# Fitting an antibody to a plasmid stabilization protein

An asparagine on a helix marks the spot where both chains of an antibody Fv meet their target, a plasmid stabilization protein from the Microgenomates group. All structures and binding effects here are model predictions, and experiments might show otherwise.

Target sequence: MKRVLFHPRSLKFLKKISKSDSTRVLNHISQLENVRKHPNLDIKKLATAKKTYRLRVGTIRVIFEMGENSNIIYIHDIDYRGNIY

Starting antibody: VH: DVQLQESGPSLVKPSQTLSLTCSVTGDSISSVLGSWIRKFPGNRLEYMGYVDVTDDSGYNPSLKSRISITRDTSKNQYYLDLNSVTTEDTATYYCANFGLNYWGQGTLVTVSA VL: DIVLTQSPATLSVTPGNSVSLSCRASQSVSRDLHWYQQKSHESPRLLIKYASTLESGIPSRFRGRGRGTRFRLSINSVETEDFGMYFCQQTYTANWTFGGGTKLEIK

Co-folded model of the target and the binder:
């Protein structure tokens, strides 16, 4: 079971948006395993940071950190398209 | 290595509160969301809701006035309370993680006079 | 609520043959559709997530496909341990719903 750690700003964003959007984002995050094993999740590796990726869920973007051998997923930021980087 | 196990009464009278506990071993629930699901006679599955890592919850609208899902991280447990039960609440109750890839064994709860 | 309609309700098959199970959503659920197996006296077991991603530990004879409103689960060369109930589930909306199930039984 992967452990998910949220930066406080990510939690604030999740509480601010609709329940439908937040539930869908949380479900996508809960299904993260290895970034190379998620062909149906819209994940892109960010070239400017080690072990850092962007997940798209509709109009929402999730910036997260995950090593290939780590049981920890660190959610750095969640925001609308264009407000994250 | 992660295991979930439901516990609680197998028989509840109409109008009472159904209270179940999900005990988790093999990992801490402090960073994991927990869910409750039930299966009615006739093989119909219903997602009941979840509790998140900030103790906020999301509930099935059909249950919203009667349901409470909570947790105690010091005991590594999730809880389900369903108020004012009727015979229509007779089902096998499961706890699971949010992604529904780890399930408890289920516990049959019968609501009968 | 999004209604998931599974067909057929019962599917009889001789071990070794292949089958395909259908799940249709009342409105688009994108790829947020998952498949579960439940054998008698067992808990549900996740098989396929996000339409086509095989859960770890699930045999490769299981294959999922689809998006939007039409989804299928295929089992290539059915084995005796595959008999039981199969459910689809959507997580596109906050009110997660399951299909009514397909019973896979020995012919």

That asparagine is the target's Asn27. Antibody residues always carry VH or VL, numbered sequentially along each chain, and unlabelled residues belong to the target. Each step modifies the current lead, the best design so far.

## Step 1: VH p.Ile29Leu + VL p.Thr91Ser

Problem: VH Ile29 has no steady contact, while VL Thr91 packs against Asn27 and hydrogen-bonds to it. Do these changes loosen the antibody's hold?

Solution: No, the predicted hold is firmer, and this becomes the current lead. VH Leu29 reaches Val4, and VL Ser91 keeps the hydrogen bond without the packing. Either change could be responsible.

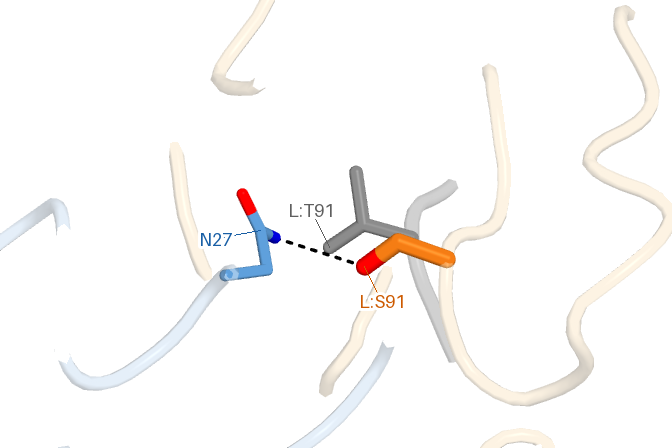
VL p.Thr91Ser beside Asn27, with the old side chain gray, the new one orange and the target blue. Dashes in these pictures mark polar contacts in a single prediction; a bond that most other predictions lack is treated as absent in the text.

## Step 2: VL p.Ser30Asn + VL p.Asp32Gln

Problem: VL Ser30 grazes Arg24, and VL Asp32 forms a salt bridge with it. Would these amides hurt binding?

Solution: Yes, they are predicted to hurt badly. No convincing bound arrangement emerges, perhaps because glutamine cannot balance the arginine's charge.

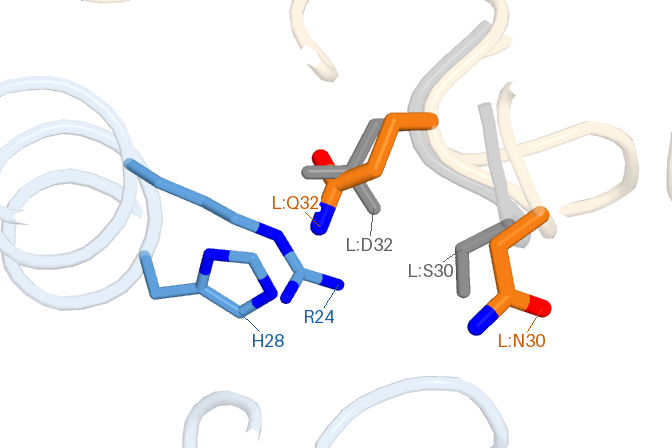
VL p.Asp32Gln and VL p.Ser30Asn near Arg24 and His28, laid onto the earlier design's pose.

## Step 3: VH p.Leu29Arg + VL p.Ala94Lys

Problem: VH Leu29 touches Val4. VL Ala94 rests against Lys19, with a backbone hydrogen bond to Ser20. What's the verdict on two positive charges?

Solution: Very unfavourable, with much weaker predicted binding and no reliable pose. Arginine may suit Val4 poorly, and lysine may crowd or repel Lys19.

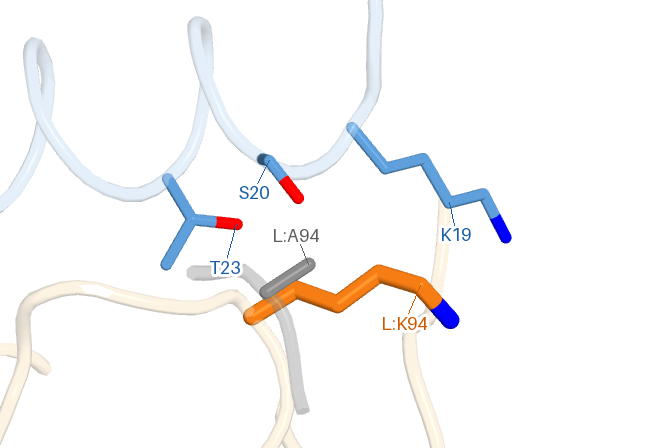
VL p.Ala94Lys with Lys19, Ser20 and Thr23.

## Step 4: VH p.Gly99Ser

Problem: VH Gly99 skims Asn27 and Ser30. Would serine make binding worse or better?

Solution: Neither, in the model, so the current lead stays. Serine also brushes Gln31, and seems small enough to fit without adding a real grip.

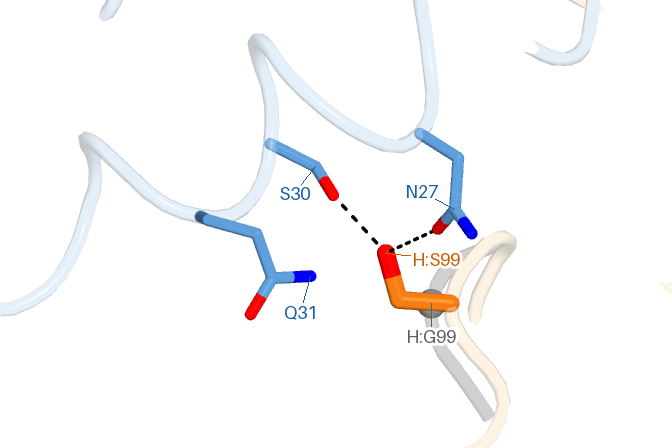
VH p.Gly99Ser near Asn27, Ser30 and Gln31.

## Step 5: VH p.Leu29Arg + VH p.Phe98Leu + VL p.Tyr92Leu

Problem: VH Leu29 meets Val4, VH Phe98 covers Thr23, Leu26 and Asn27, and VL Tyr92 lies against Arg24. Does this trio reduce the hold?

Solution: Yes, the predicted hold drops sharply. VH Arg29 finds no steady partner, VH Leu98 keeps only Leu26, and VL Leu92 still meets Arg24. Reduced nonpolar coverage is a plausible cause.

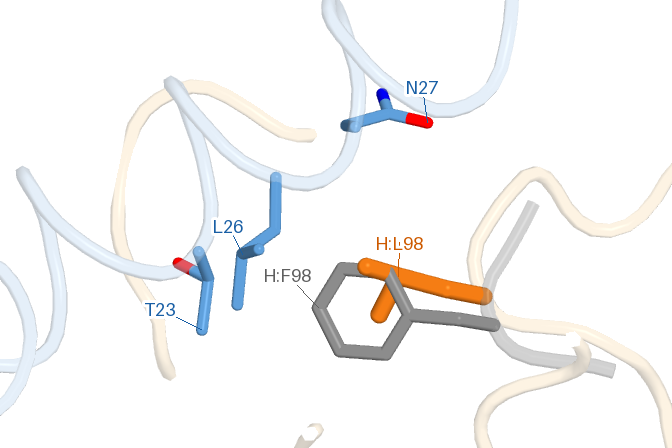
VH p.Phe98Leu against Thr23, Leu26 and Asn27.

## Step 6: VL p.Arg31Tyr

Problem: VL Arg31 leans on Asn40 and hydrogen-bonds to it. Would tyrosine hurt?

Solution: No, it should help, and it joins the current lead. VL Tyr31 packs against His28 and Asn40 and hydrogen-bonds to His28. A ring with a polar tip probably suits histidine, which is itself both aromatic and polar.

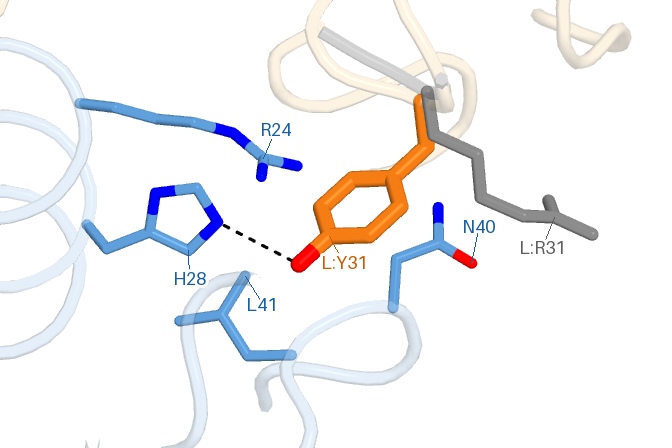
VL p.Arg31Tyr among Arg24, His28, Asn40 and Leu41.

## Step 7: VH p.Val53Ile + VL p.Thr53Ile + VL p.Thr93Gly

Problem: VH Val53 contacts Phe6 and Leu11. VL Thr53 grazes Gln31, Lys37 and Pro39, and VL Thr93 grazes Ser20 and Thr23. What's the verdict?

Solution: Unfavourable, with weaker predicted binding. VH Ile53 keeps its partners, VL Ile53 reaches His38 and Asn40, and VL Gly93 stays peripheral. VL Ala94 loses its backbone bond to Ser20, possibly because the neighbouring glycine loosens the loop.

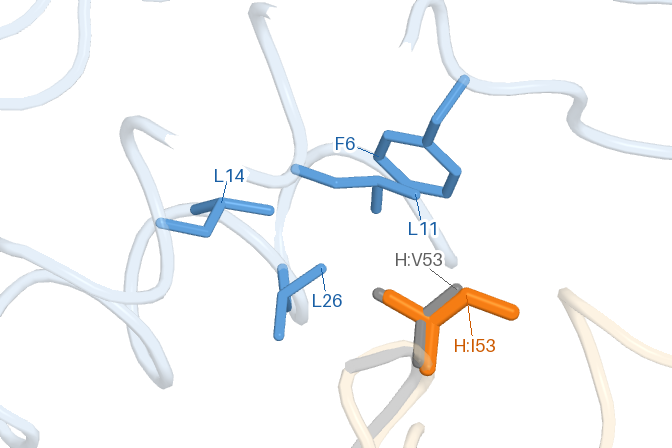
VH p.Val53Ile with Phe6, Leu11, Leu14 and Leu26.

## Step 8: VH p.Asp56Glu + VL p.Tyr31Phe

Problem: VH Asp56 pairs with Lys19, and VL Tyr31 contacts His28 and Asn40. Would these close relatives bind worse or better?

Solution: Far worse, the model says. The salt bridge and ring packing survive, but VL Phe31 cannot hydrogen-bond to His28, and VL Tyr50 loses its own bond there. The hydroxyl probably matters, though the longer acid may also contribute.

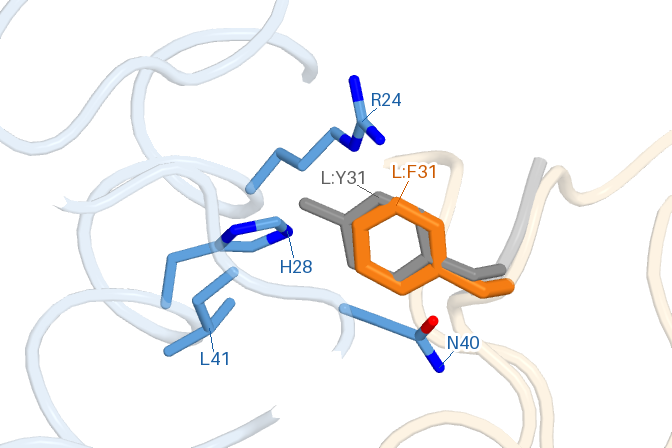
VL p.Tyr31Phe among Arg24, His28, Asn40 and Leu41.

## Step 9: VH p.Val32Leu + VH p.Asp52Thr + VH p.Asn101Lys

Problem: VH Asp52 sits against Leu26, while VH Val32 and VH Asn101 lack steady contacts. Do these changes weaken the hold?

Solution: No, the computed hold tightens, and all three enter the current lead. VH Leu32 reaches Val4, Phe6, Leu26, Ile29 and Ser30, VH Thr52 stays against Leu26, and VH Lys101 has no steady partner. Filling this greasy patch and removing a charge beside it could both help.

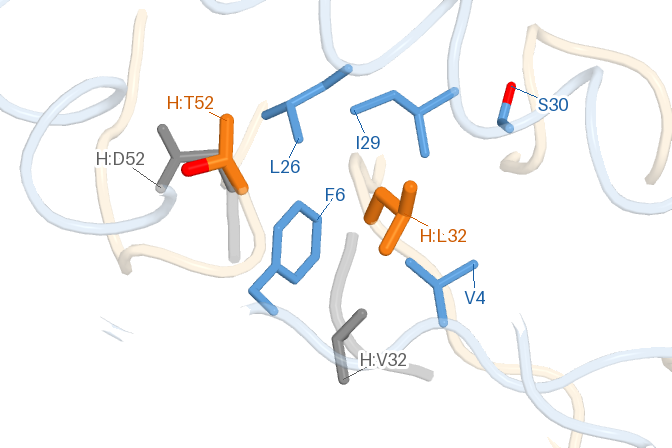
VH p.Val32Leu and VH p.Asp52Thr with Val4, Phe6, Leu26, Ile29 and Ser30, the old binder laid onto the new pose.

## Step 10: VL p.Asp32Asn

Problem: VL Asp32 packs against Arg24 and forms a salt bridge with it. Would its neutral counterpart hurt?

Solution: Yes, a large loss is predicted. VL Asn32 makes no steady contact, and even the VH Asp56 bridge to Lys19 disappears. With the shape nearly unchanged, the missing charge is the likely cause, consistent with step 2.

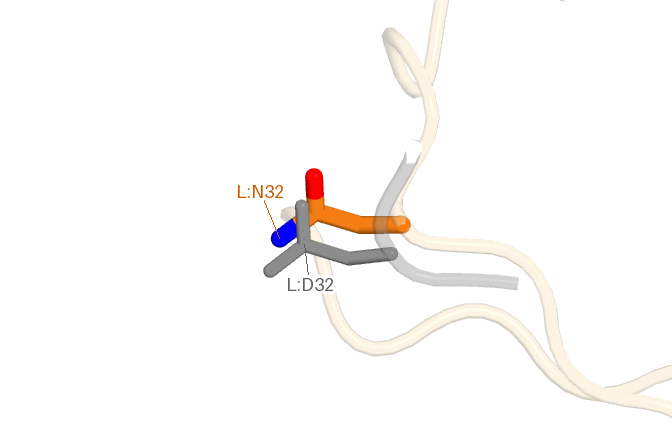
VL p.Asp32Asn, the old binder laid onto the new pose, with no target residue close enough to draw.

## Step 11: VH p.Leu33Tyr + VH p.Tyr50Phe

Problem: VH Leu33 and VH Tyr50 both press on Thr23. What's the verdict on this pair?

Solution: Strongly unfavourable for predicted binding. VH Tyr33 loses contact, VH Phe50 touches Lys19 and Thr23, and the Lys19 salt bridge breaks. A ring may fit poorly in place of the leucine, but neither change is isolated.

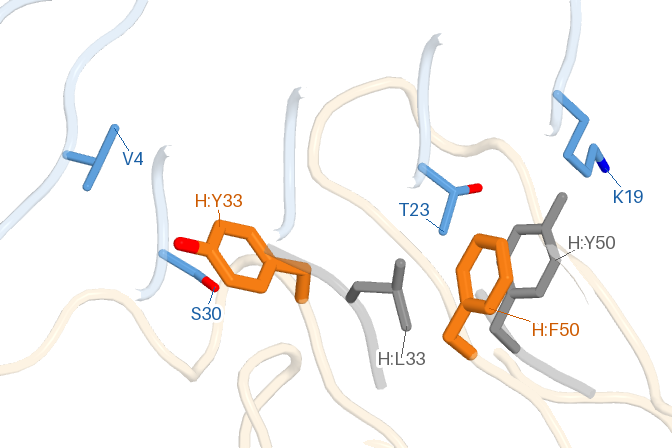
VH p.Tyr50Phe and VH p.Leu33Tyr with Val4, Lys19, Thr23 and Ser30.

## Step 12: VH p.Ser28His + VL p.Tyr50Lys

Problem: VH Ser28 brushes Arg3. VL Tyr50 hydrogen-bonds to Asn27, His28 and Asn40 and packs against His28, Gln31 and Leu41. Worse or better after the swaps?

Solution: Much worse, by prediction. VH His28 settles against Arg3, while VL Lys50 holds only His28 and Asn40. A slender chain probably cannot replace the ring's broad surface.

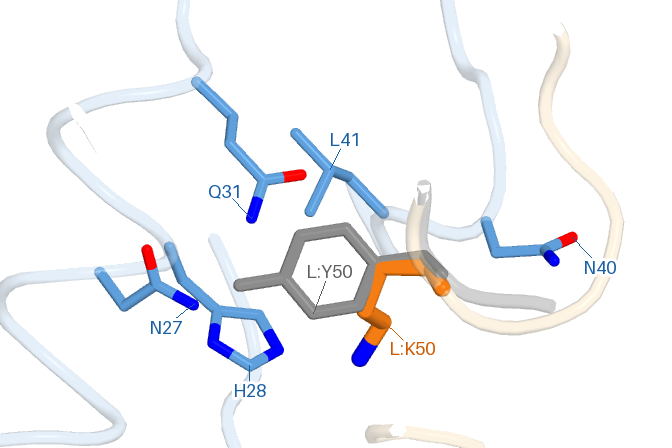
VL p.Tyr50Lys among Asn27, His28, Gln31, Asn40 and Leu41.

## Step 13: VH p.Leu29Tyr + VH p.Val53Leu + VL p.Ser91Thr

Problem: VH Leu29 now touches Met1, VH Val53 meets Phe6 and Leu26, and VL Ser91 bonds to Asn27. Do larger side chains reduce the hold?

Solution: Yes, the modelled hold is reduced. VH Tyr29 moves to Val4, VH Leu53 trades Leu26 for Leu11, and VL Thr91 adds packing on Asn27. VH Leu32 loses Val4, Phe6 and Ile29, suggesting that its neighbours displace it.

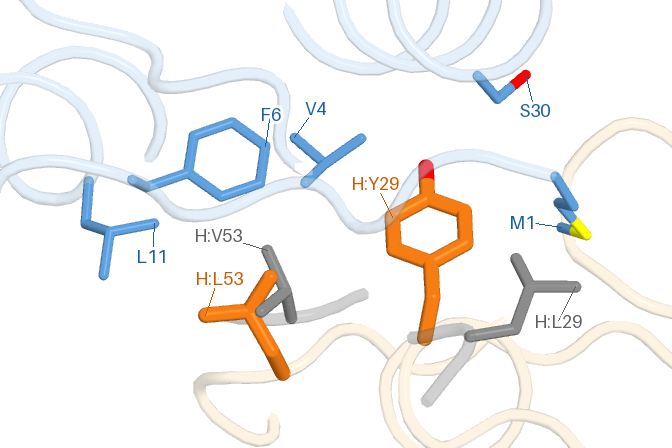
VH p.Leu29Tyr and VH p.Val53Leu with Met1, Val4, Phe6, Leu11 and Ser30, the old binder laid onto the new pose.

## Step 14: VH p.Ser28Arg + VH p.Thr54Ile + VL p.Ser91Thr

Problem: VH Ser28 skims Arg3, VH Thr54 rests on Leu11 and Lys15, and VL Ser91 bonds to Asn27. Would these changes hurt?

Solution: Yes, they are expected to. VH Arg28 only brushes Met1, VH Ile54 adds Leu14, and VL Thr91 keeps its bond. Packing lost elsewhere, on Val4 and Thr23, may outweigh the gain.

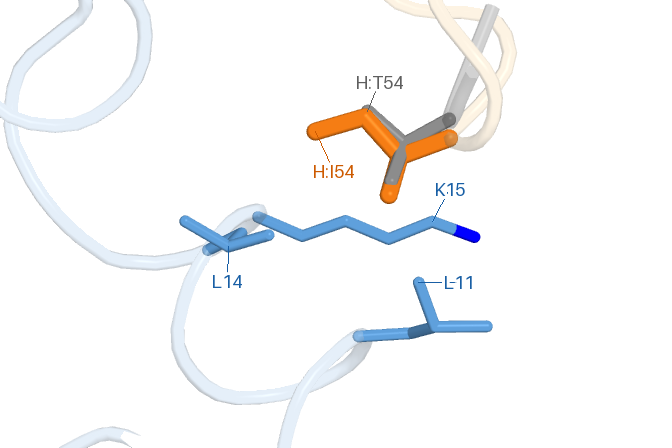
VH p.Thr54Ile against Leu11, Leu14 and Lys15.

## Step 15: VH p.Leu29Ala + VH p.Leu33His + VH p.Ser57Gln

Problem: VH Leu29 touches Met1, VH Leu33 touches Thr23, and the VH Ser57 backbone bonds to Lys19. What's the verdict here?

Solution: Unfavourable, as computed binding weakens. The backbone bond survives, but VH Ala29 and VH His33 lose their partners, and VH Leu32 slips off Val4 and Ile29. Thinner hydrophobic packing may explain it.

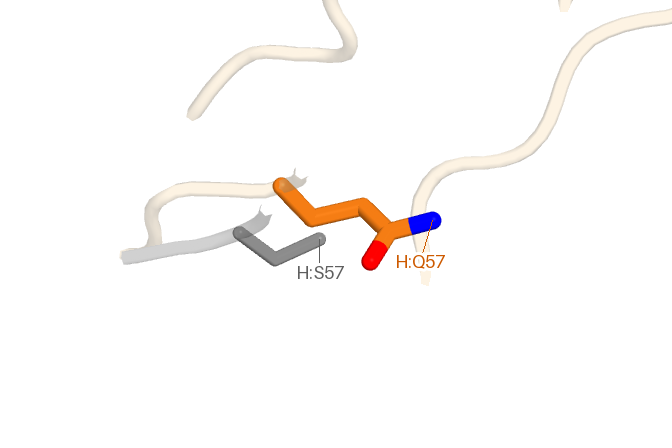
VH p.Ser57Gln, with no target residue close enough to draw.

## Step 16: VL p.Ser52Asp + VL p.Ala94Leu

Problem: VL Ser52 grazes Asn40, and VL Ala94 nestles against Lys19 and Ser20. Would these replacements bind worse or better?

Solution: Far worse in the prediction, with no trustworthy pose. As in step 3, VL Ala94 may have little room to grow, although both tests include a second change.

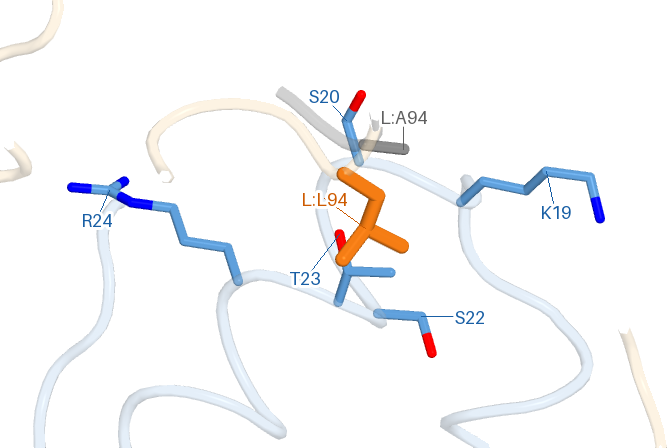
VL p.Ala94Leu near Lys19, Ser20, Ser22, Thr23 and Arg24, laid onto the earlier design's pose.

## Step 17: VH p.Gly99Glu + VH p.Lys101Met

Problem: VH Gly99 skims Asn27, Ser30 and Gln31, and VH Lys101 has no steady partner. Do these changes loosen the hold?

Solution: Yes, the predicted hold is much reduced. Neither new residue gains a firm contact, and some VH packing on Thr23, Leu26 and Ile29 is lost. The contacts do not explain so large a drop.

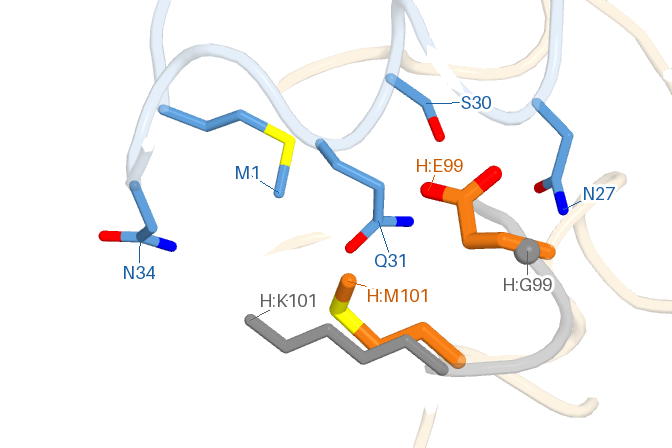
VH p.Gly99Glu and VH p.Lys101Met with Met1, Asn27, Ser30, Gln31 and Asn34.

## Step 18: VH p.Leu29Asn + VH p.Leu32Ile

Problem: VH Leu29 touches Met1, and VH Leu32 spans Val4, Phe6, Leu26, Ile29 and Ser30. Would this pair hurt?

Solution: No, the model shows no real effect, and the current lead stays. VH Asn29 lets go of Met1, but VH Ile32 keeps every partner except Leu26. Covering that patch seems to matter more than touching Met1.

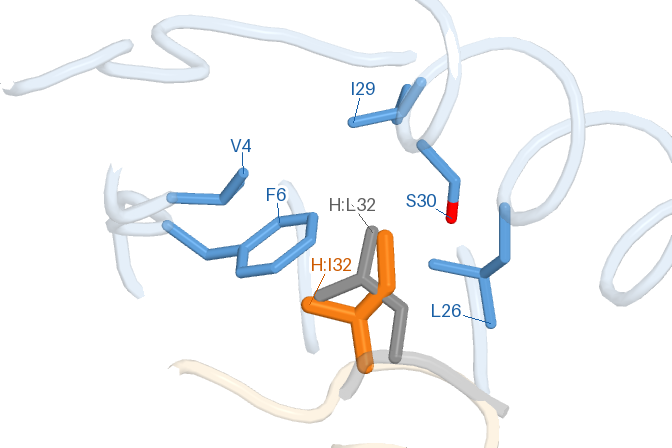
VH p.Leu32Ile with Val4, Phe6, Leu26, Ile29 and Ser30.

## What this target wants

The best design comes from step 9 and carries VH p.Ile29Leu + VH p.Val32Leu + VH p.Asp52Thr + VH p.Asn101Lys + VL p.Arg31Tyr + VL p.Thr91Ser. It is predicted to bind far better than the start, with a confidently modelled interface.

Final antibody: VH: DVQLQESGPSLVKPSQTLSLTCSVTGDSLSSLLGSWIRKFPGNRLEYMGYVTVTDDSGYNPSLKSRISITRDTSKNQYYLDLNSVTTEDTATYYCANFGLKYWGQGTLVTVSA VL: DIVLTQSPATLSVTPGNSVSLSCRASQSVSYDLHWYQQKSHESPRLLIKYASTLESGIPSRFRGRGRGTRFRLSINSVETEDFGMYFCQQSYTANWTFGGGTKLEIK

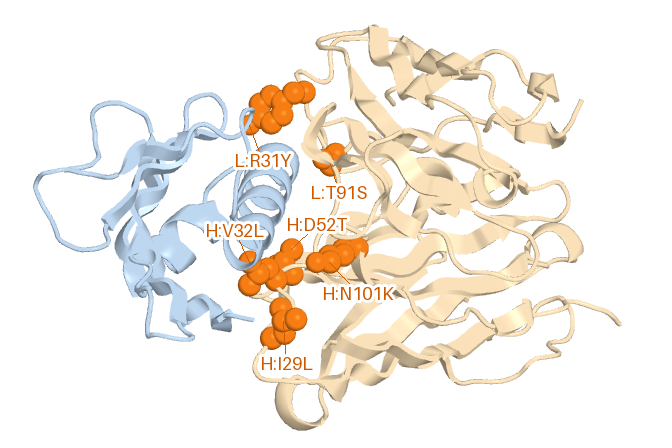
The final complex, target pale blue and binder pale orange, with changed side chains as orange spheres.

The predictions favor an acid at VL Asp32 facing Arg24, and a hydroxyl-bearing ring at VL Tyr31 facing His28. These are the clearest lessons, since each position has a change tested alone.

Combined changes suggest the rest. The patch around Val4, Phe6 and Ile29 suits leucine or isoleucine at VH position 32, with compact neighbours such as VH Val53. VL Tyr50 and VL Ser91 supply hydrogen bonds to Asn27, VH Leu33 covers Thr23, and VH Asp56 pairs with Lys19.

The predictions argue most directly against neutralizing VL Asp32. More tentatively, they discourage enlarging VL Ala94, placing arginine at VH position 29, giving up the VL tyrosines at His28, or adding bulk that pushes VH Leu32 off its patch.